The target was a bacterial protein with a MerR-type helix-turn-helix domain, possibly represented by that domain alone: MMADGTLITIREIVKRHNVTSFTVNHYTDIGLLNVVSKKKNVRLYDASEVKERLKRIVELKDQGYPLRLIRMELLKG

The starting binder was an antibody Fv: VH: EVQLVESGGGLVQPGRSLTLSCGASGFDVSDYAMHWVRQAPGKGLEWVSGISRLGNFKGYADSVKGRFIISRDNAKNSLYLHMRSLTAEDTALYYCAKNLYEGKGFGGGLAYWGQGTLVTVSS VL: QSVLTQPPSVSAAPGQKVAISCSGSTSNIGHDSVSWYQQFPGTAPKLLLYDNNKRPSGIPDRFSGSKSGTSATLGITGLQTGDEAVYFCSTYDDWEGIQLFGGGTKLTVL

Computed backbone of the complex, before any changes:
């Protein structure tokens, strides 16, 4: 997935995808979501990558995979 | 009414194998992750193993890794635990348990439990 | 080594209240929801609370739960002699894909 140039904050991720900021930070810490840049210590993410990754995470969690294996799967490409 | 009925327990010698079964009714096993939890006499609960609804992920406690294999047969609405190389530390009442949430992996809790089947490992 | 820690026992008189603690870590309770189970002698455990503080149908509201940081608490008010049981906390470790139980807390109502 290539970055599309639209950068969003955690606040926007929470609102758009109905997730908690706790979840976004957790996924960032373990490498499931990537910080593209920072603006005065505010983390910025690529909007389309976040959408794609969150969708894939939900799909794989529904199949029963733990986050460690989900991360391995998502980083294979 | 959800029911889980475990069977296959009994007295076995150390080093032997045993297969436990869990028959489910009142729900489709194929929609849920399923679990085995054991309780040694007078002790607390120890999670043993879990299997995702499609069987594509199986988790095991460190104490049983390499010796126990969880499996499911969704067509028979059943769950299994194949136990090899049994030791006295495996003596316990073994419960079958159903995950709370359909299709959300393993989170949320263990909503329904069977009555358990007793495994005693002794010479 | 992930272990959830509970006090081995608590006691209180009928009508009183108790709190039963469950201590974990950032890798389990810190990120995952807590469930609680009630077990009477000779019976299977029964789901008492899920998603930290939600009650299944049939569980009275005098049973409550909370989570803060890496710890969870089961609260029981208006204690009855029928509440004498062992109480277990549990959480899922979503990184490793394993379920964790606390050691259990025996509640005595005297």
């Amino acid at each position: 997935m290539m970055a599309d140039g639209t950068l969003i904050t955690i606040r926007e991720i929470v609102k758009r995808h109905n997730v908690t900021s706790f979840t976004v930070n957790h996924y960032t810490d373990i490498g499931l979501l990537n910080v593209v840049s920072k603006k005065k210590n505010v983390r910025l993410y690529d909007a389309s990558e976040v959408k794609e990754r969150l969708k894939r995470i939900v799909e794989l969690k529904d199949q029963g995979y733990p986050l460690r294996l989900i991360r391995m799967e998502l980083l294979k490409g | 009414e959800v029911q889980l009925v475990e069977s296959g327990g009994g007295l076995v010698q150390p080093g032997r194998s045993l297969t436990l079964s869990c028959g489910a009714s009142g729900f489709d096993v194929s929609d849920y992750a399923m679990h085995w939890v054991r309780q040694a006499p007078g002790k607390g609960l120890e999670w043993v193993s879990g299997i995702s609804r499609l069987g594509n992920f199986k988790g095991y406690a460190d104490s049983v890794k390499g010796r126990f294999i969880i499996s499911r047969d969704n067509a028979k609405n059943s769950l299994y635990l194949h136990m090899r190389s049994l030791t006295a530390e495996d003596t316990a009442l073994y419960y079958c348990a159903k995950n709370l949430y359909e299709g959300k992996g393993f989170g949320g809790g263990l909503a329904y439990w069977g009555q358990g089947t007793l495994v005693t490992v002794s010479s | 080594q992930s272990v959830l820690t509970q006090p081995p026992s608590v006691s209180a008189a009928p009508g009183q209240k108790v709190a039963i603690s469950c201590s974990g870590s950032t890798s389990n309770i810190g990120h995952d929801s807590v469930s609680w189970y009630q077990q009477f002698p000779g019976t299977a455990p029964k789901l008492l609370l899920y998603d930290n503080n939600k009650r299944p149908s049939g569980i009275p509201d005098r049973f409550s739960g909370s989570k803060s940081g890496t710890s969870a608490t089961l609260g029981i008010t208006g204690l009855q002699t029928g509440d004498e049981a062992v109480y277990f906390c549990s959480t899922y470790d979503d990184w490793e894909g394993i379920q964790l139980f606390g050691g259990g807390t025996k509640l005595t109502v005297l």

The site centered on a short target loop, Gly64, Tyr65 and Pro66. Helices on either side supplied Lys61, Asp62, Gln63, Leu67, Arg68, Leu69 and Arg71, while Phe22, His26 and Ile30 lay nearby. Below, H: and L: mark the antibody's heavy and light chains, each numbered sequentially rather than by an antibody convention, and unprefixed residues belong to the target. All structures and changes in binding described here come from calculation, not experiment.

At the outset, CDR-H2 lay against the loop and CDR-H3 reached Lys61. In the light chain, L:His31 faced Phe22 and His26. L:Trp95 rested against Ile30, Leu67, Arg68 and Arg71, and the backbones of L:Asp94 and L:Trp95 were hydrogen-bonded to those of Leu67 and Arg68, respectively. Each mutant was made from, and compared with, the best design up to that point, called the working design.

The first mutant combined H:Gly105Asp in CDR-H3 with L:Gly97Phe in CDR-L3. The heavy-chain glycine had formed a backbone hydrogen bond with Lys61, and the light-chain glycine had grazed Pro66. Predicted affinity decreased sharply, and no reliable model of the complex emerged. Glycine fits tight spaces and unusual backbone conformations, so either larger residue may have been hard to accommodate.

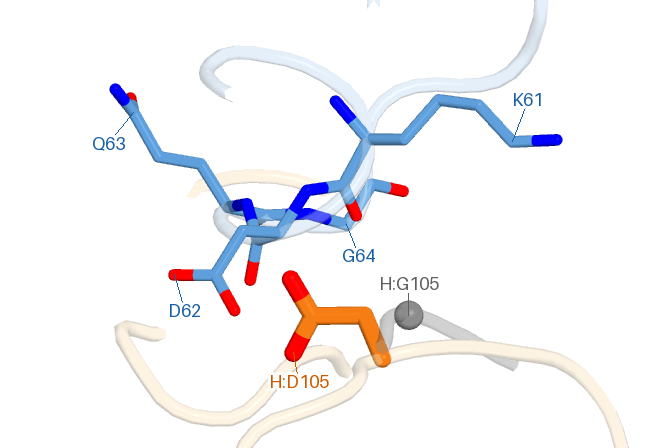
H:Gly105Asp, laid onto the earlier design's pose near target Lys61, Asp62, Gln63 and Gly64, with the old residue in gray, the new in orange and the target in blue. Only one of the repeated predictions is pictured each time, with dashes for its possible hydrogen bonds; the text goes by what most predictions agree on, which may be fewer bonds.

H:Gly105Ser changed the glycine bonded to Lys61 on its own. Predicted affinity was essentially unchanged. The serine lost the hydrogen bond but settled against Gly64, apparently an even trade. This position could thus accept a small side chain, although the starting sequence remained the working design.

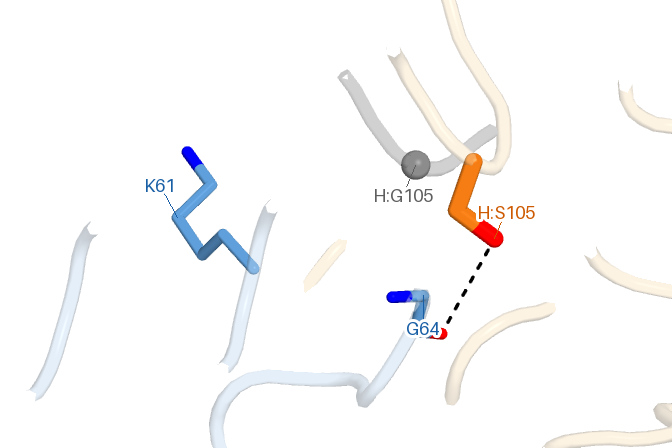
H:Gly105Ser beside target Lys61 and Gly64.

H:Arg53Ser and H:Phe106Val replaced a CDR-H2 arginine that formed a salt bridge with Asp62 and a CDR-H3 phenylalanine that brushed Gly64. The calculation showed no clear preference, and neither mutation was kept. Both smaller residues lacked lasting contact with the target. The salt bridge may have been worth little, as often happens when water competes for charged groups.

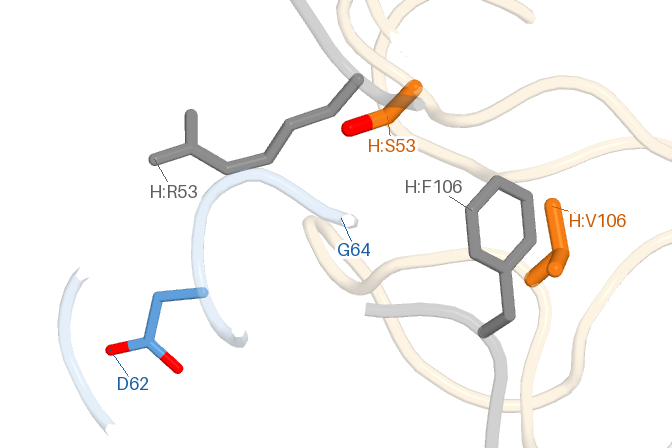
H:Arg53Ser and H:Phe106Val with target Asp62 and Gly64.

The next mutant paired H:Phe57Ser with L:His31Pro. The CDR-H2 phenylalanine had covered Gly64, Tyr65, Pro66 and Leu69, while the CDR-L1 histidine had lain against Phe22 and His26, hydrogen-bonding to the latter. The pair was strongly disfavored by the calculation, which could not place the antibody with confidence. Serine could hardly cover the same surface as a ring, and proline may have distorted CDR-L1. Either could explain the result.

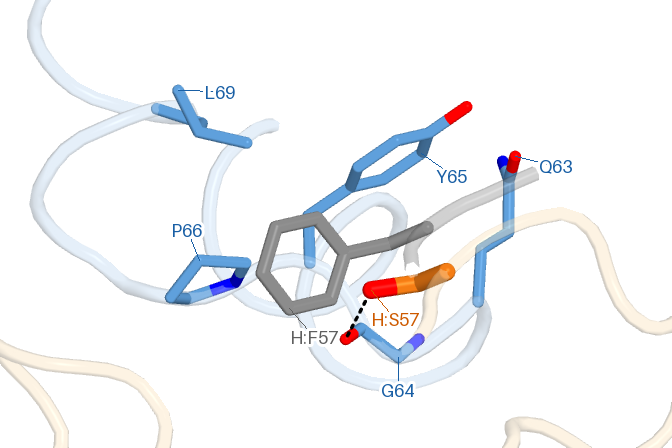
H:Phe57Ser at target Gln63, Gly64, Tyr65, Pro66 and Leu69.

H:Phe57Tyr added a hydroxyl to the ring covering the target loop, and L:Gly30Glu replaced a CDR-L1 glycine at the edge of Phe22. This mutant was predicted to bind more tightly and became the working design. The tyrosine covered the same residues as the phenylalanine, and the glutamate had no persistent partner. The contacts therefore neither explained the gain nor showed which mutation supplied it.

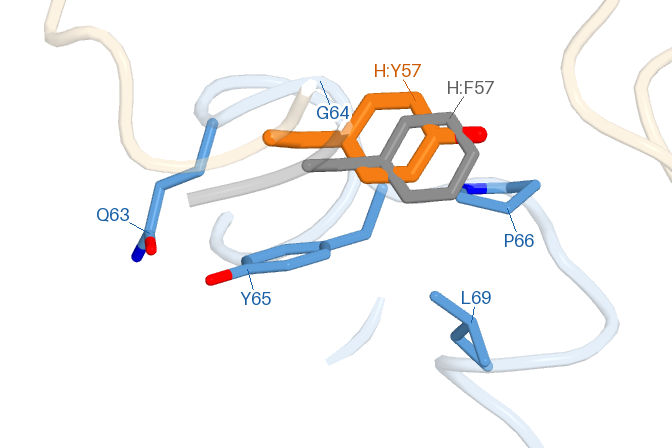
H:Phe57Tyr at target Gln63, Gly64, Tyr65, Pro66 and Leu69.

H:Gly55Arg, at a CDR-H2 position without steady contacts, was then combined with H:Tyr57Phe, which took the hydroxyl back off the ring over the loop. Predicted affinity was lower, so the tyrosine stayed. The arginine found no partner, and the phenylalanine retained Gly64, Pro66 and Leu69 but lost Tyr65. This was consistent with a preference for tyrosine, but replacing the glycine could also have strained CDR-H2 and shifted the ring.

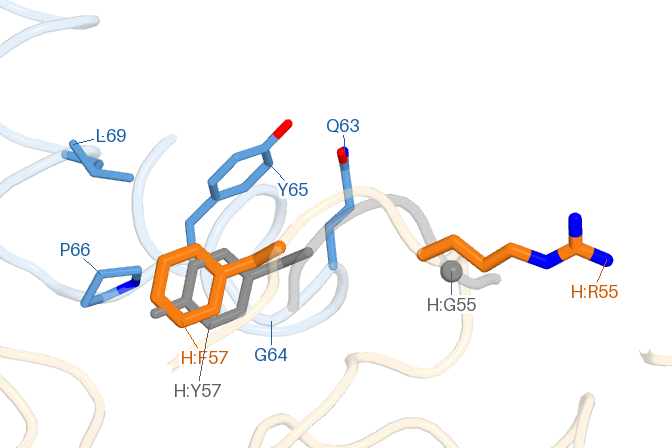
H:Tyr57Phe and H:Gly55Arg near target Gln63, Gly64, Tyr65, Pro66 and Leu69.

H:Asp31Lys reversed the charge of a CDR-H1 residue that made no sustained contact with the target. The mutation was favored by the calculation and entered the working design. Lysine made no such contact either. The gain belonged to this single mutation, but its cause was unclear, with longer-range electrostatics or an effect on neighboring antibody loops both possible.

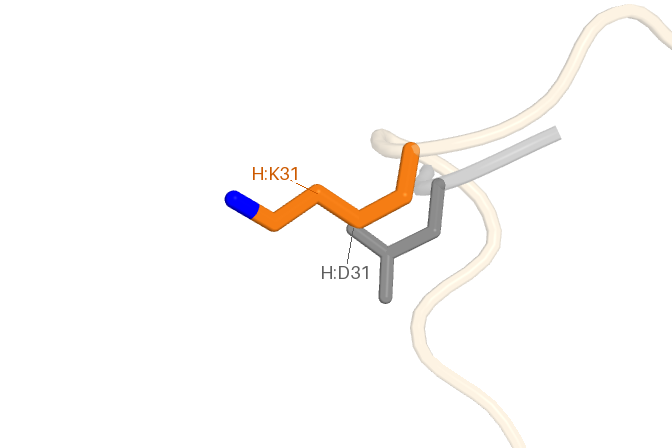
H:Asp31Lys, with no target residue close enough to be drawn.

H:Arg53Ala removed the side chain paired with Asp62, while H:Lys104Arg replaced a CDR-H3 lysine in marginal contact with Lys61 and Asp62. Predicted affinity held about level, and the working design stood. Neither new residue engaged the target consistently. Because the new arginine did not take over the salt bridge, that interaction again appeared dispensable.

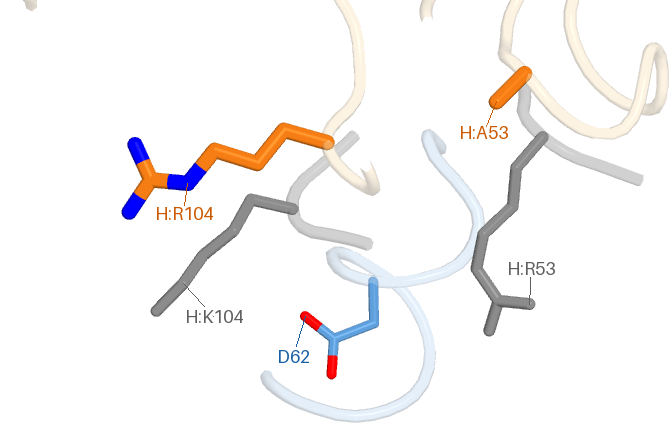
H:Lys104Arg and H:Arg53Ala near target Asp62.

H:Asn56Leu substituted a nonpolar side chain of similar size for a CDR-H2 amide hydrogen-bonded to Gln63 and Tyr65. The mutant was predicted to bind about as tightly as before and was not adopted. Leucine gave up the hydrogen bonds and leaned against Gln63. Nonpolar contact may have made up the difference, since a hydrogen bond at an interface often just replaces one with water.

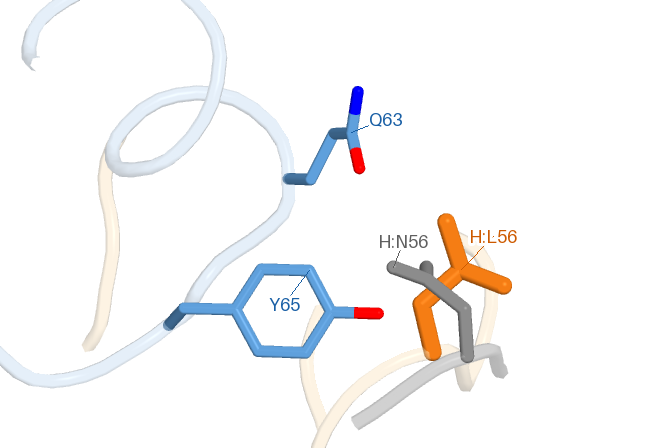
H:Asn56Leu beside target Gln63 and Tyr65.

H:Arg53Leu and L:Glu96Leu altered two salt-bridging residues at once, the arginine paired with Asp62 and the CDR-L3 glutamate paired with Arg68. Little changed in predicted affinity, and the working design was retained. The leucines only skimmed Asp62 and Pro66, respectively. Elsewhere, H:Gly105 gained a backbone hydrogen bond with Asp62, H:Phe106 settled against Gly64, and L:Asp94 exchanged a hydrogen bond to His26 for a salt bridge with Lys61. These adjustments may have offset the lost charge pairs.

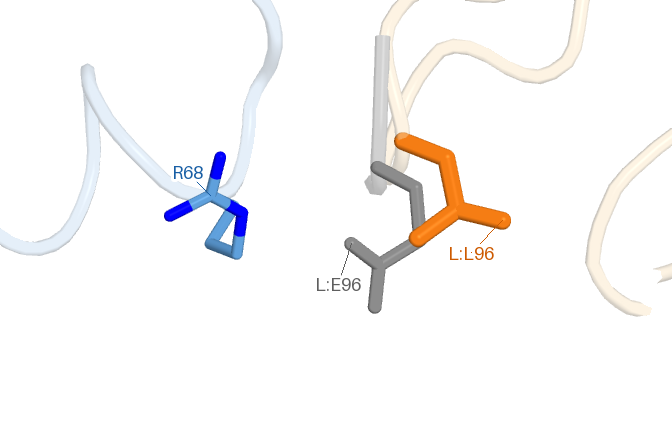
L:Glu96Leu beside target Arg68.

H:Asn56Val and H:Tyr57Arg changed adjacent residues, the asparagine bonded to Gln63 and Tyr65 and the tyrosine spread over the loop and Leu69. Together they were predicted to destabilize the complex severely, leaving no dependable binding geometry. Since leucine had been tolerated at H:56, suspicion fell mainly on the exchange of an aromatic ring for a flexible, charged chain over a largely nonpolar patch. Valine branches closer to the backbone than leucine, however, and could have contributed.

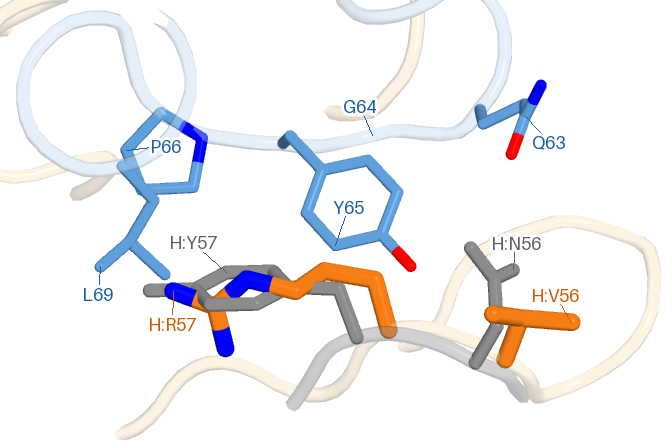
H:Tyr57Arg and H:Asn56Val at target Gln63, Gly64, Tyr65, Pro66 and Leu69.

H:Gly105Lys was tested with L:His31Leu. In the working design, the glycine lightly contacted Lys61, Asp62 and Gly64, and the histidine lay against His26 and hydrogen-bonded to it. Predicted affinity was much lower. The lysine added no firm contact, and the leucine met Phe22 and His26 without the hydrogen bond. L:Thr26 also reached Phe22, and L:Asp94 again left His26 for Lys61. Weaker polar pairing with His26, or a long positive side chain near Lys61, may have been responsible.

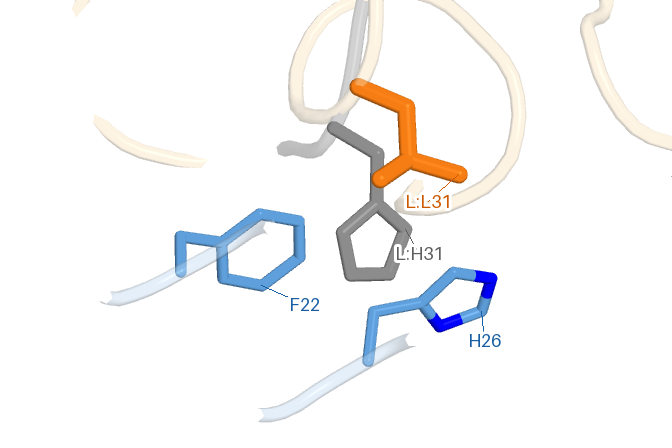
L:His31Leu beside target Phe22 and His26.

H:Ser52Gly removed a CDR-H2 hydroxyl bonded to the backbone of Gln63, and L:Glu30Met replaced a glutamate that by then just reached Phe22. Predicted affinity increased, and both mutations were carried forward. The glycine only brushed Gln63 and the methionine had no stable contact, but H:Arg53, H:Leu54 and H:Asn56 now fitted against Asp62, Gln63 and Tyr65, respectively. Removing the serine side chain may have let CDR-H2 sit closer, although an effect of the light-chain mutation could not be excluded.

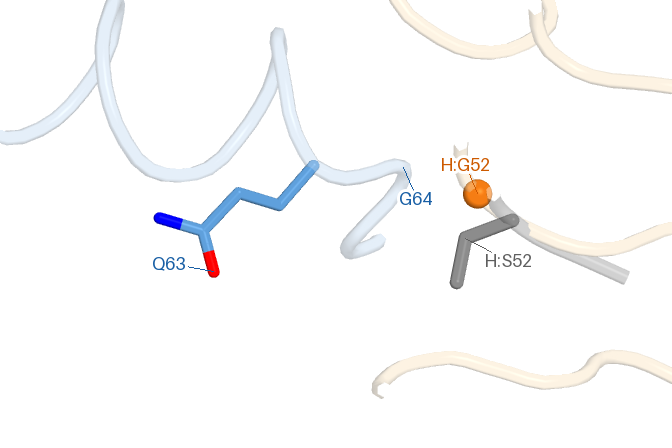
H:Ser52Gly near target Gln63 and Gly64.

H:Arg53Leu was next joined with H:Tyr57Glu. The arginine had lain against Asp62 and formed a salt bridge with it, and the tyrosine still covered the loop and Leu69. The calculation heavily disfavored this mutant and gave no trustworthy arrangement of the partners. Leucine at H:53 had been tolerated in an earlier background, so the likelier cause was glutamate, which is costly to bury against a nonpolar surface.

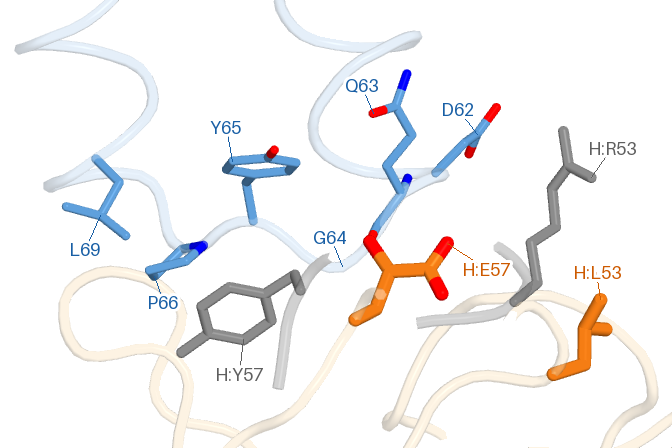
H:Tyr57Glu and H:Arg53Leu near target Asp62, the Gly64 to Pro66 loop and Leu69.

H:Gly103Pro and L:His31Asp replaced a CDR-H3 glycine at the fringe of Asp62 and the histidine resting on His26. The mutant was predicted to bind more weakly and was set aside. Proline stayed in slight contact with Asp62, and aspartate only grazed Phe22 and His26. L:Asp94 gained a salt bridge with Lys61, but H:Gly105 lost its backbone hydrogen bond to that residue. The proline may have reshaped CDR-H3, or the shorter aspartate may have covered His26 too poorly.

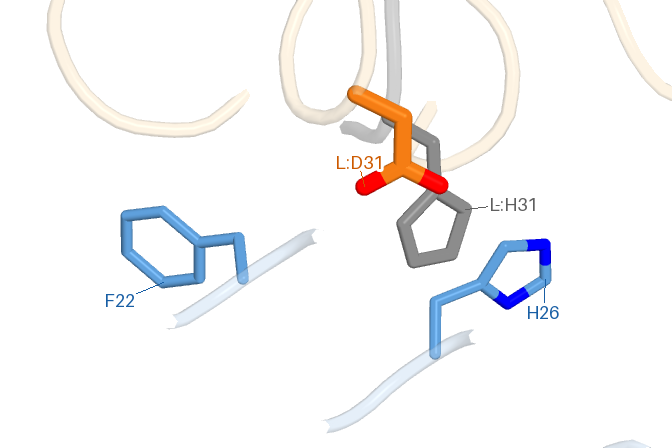
L:His31Asp beside target Phe22 and His26.

The best design overall was the one produced by H:Ser52Gly and L:Glu30Met. It differed from the start by H:Asp31Lys, H:Ser52Gly, H:Phe57Tyr and L:Gly30Met, and it had a confidently modelled interface and much higher predicted affinity.

Its sequence was: VH: EVQLVESGGGLVQPGRSLTLSCGASGFDVSKYAMHWVRQAPGKGLEWVSGIGRLGNYKGYADSVKGRFIISRDNAKNSLYLHMRSLTAEDTALYYCAKNLYEGKGFGGGLAYWGQGTLVTVSS VL: QSVLTQPPSVSAAPGQKVAISCSGSTSNIMHDSVSWYQQFPGTAPKLLLYDNNKRPSGIPDRFSGSKSGTSATLGITGLQTGDEAVYFCSTYDDWEGIQLFGGGTKLTVL

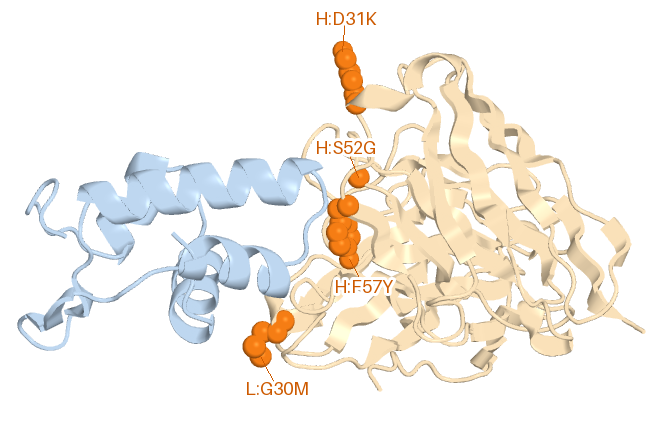
The whole final complex, with the target in pale blue, the antibody in pale orange and side chains that differ from the start as orange spheres.

Taken together, the predictions favored an aromatic residue at H:57, with tyrosine in the best design, to cover Gly64, Tyr65, Pro66 and Leu69. Every mutant with a small polar or charged residue there was strongly disfavored, though each carried a second mutation. The same caveat applied to L:His31, which faced His26 and was never replaced without a predicted loss. L:Asp94 and L:Trp95 anchored the region around Leu67 and Arg68 in the models, but neither was varied.

The calculations also favored lysine over aspartate at H:31 and, less certainly, glycine at H:52 with methionine at L:30. Glycine or serine suited H:105, whereas larger charged residues there, like proline at H:103, appeared only in disfavored pairs and seemed best avoided. The salt bridges from H:53 and L:96 and the hydrogen bonds from H:56 could be exchanged at little predicted cost. In these models, close fit and aromatic coverage of the target loop appeared to matter more than any single charge pair.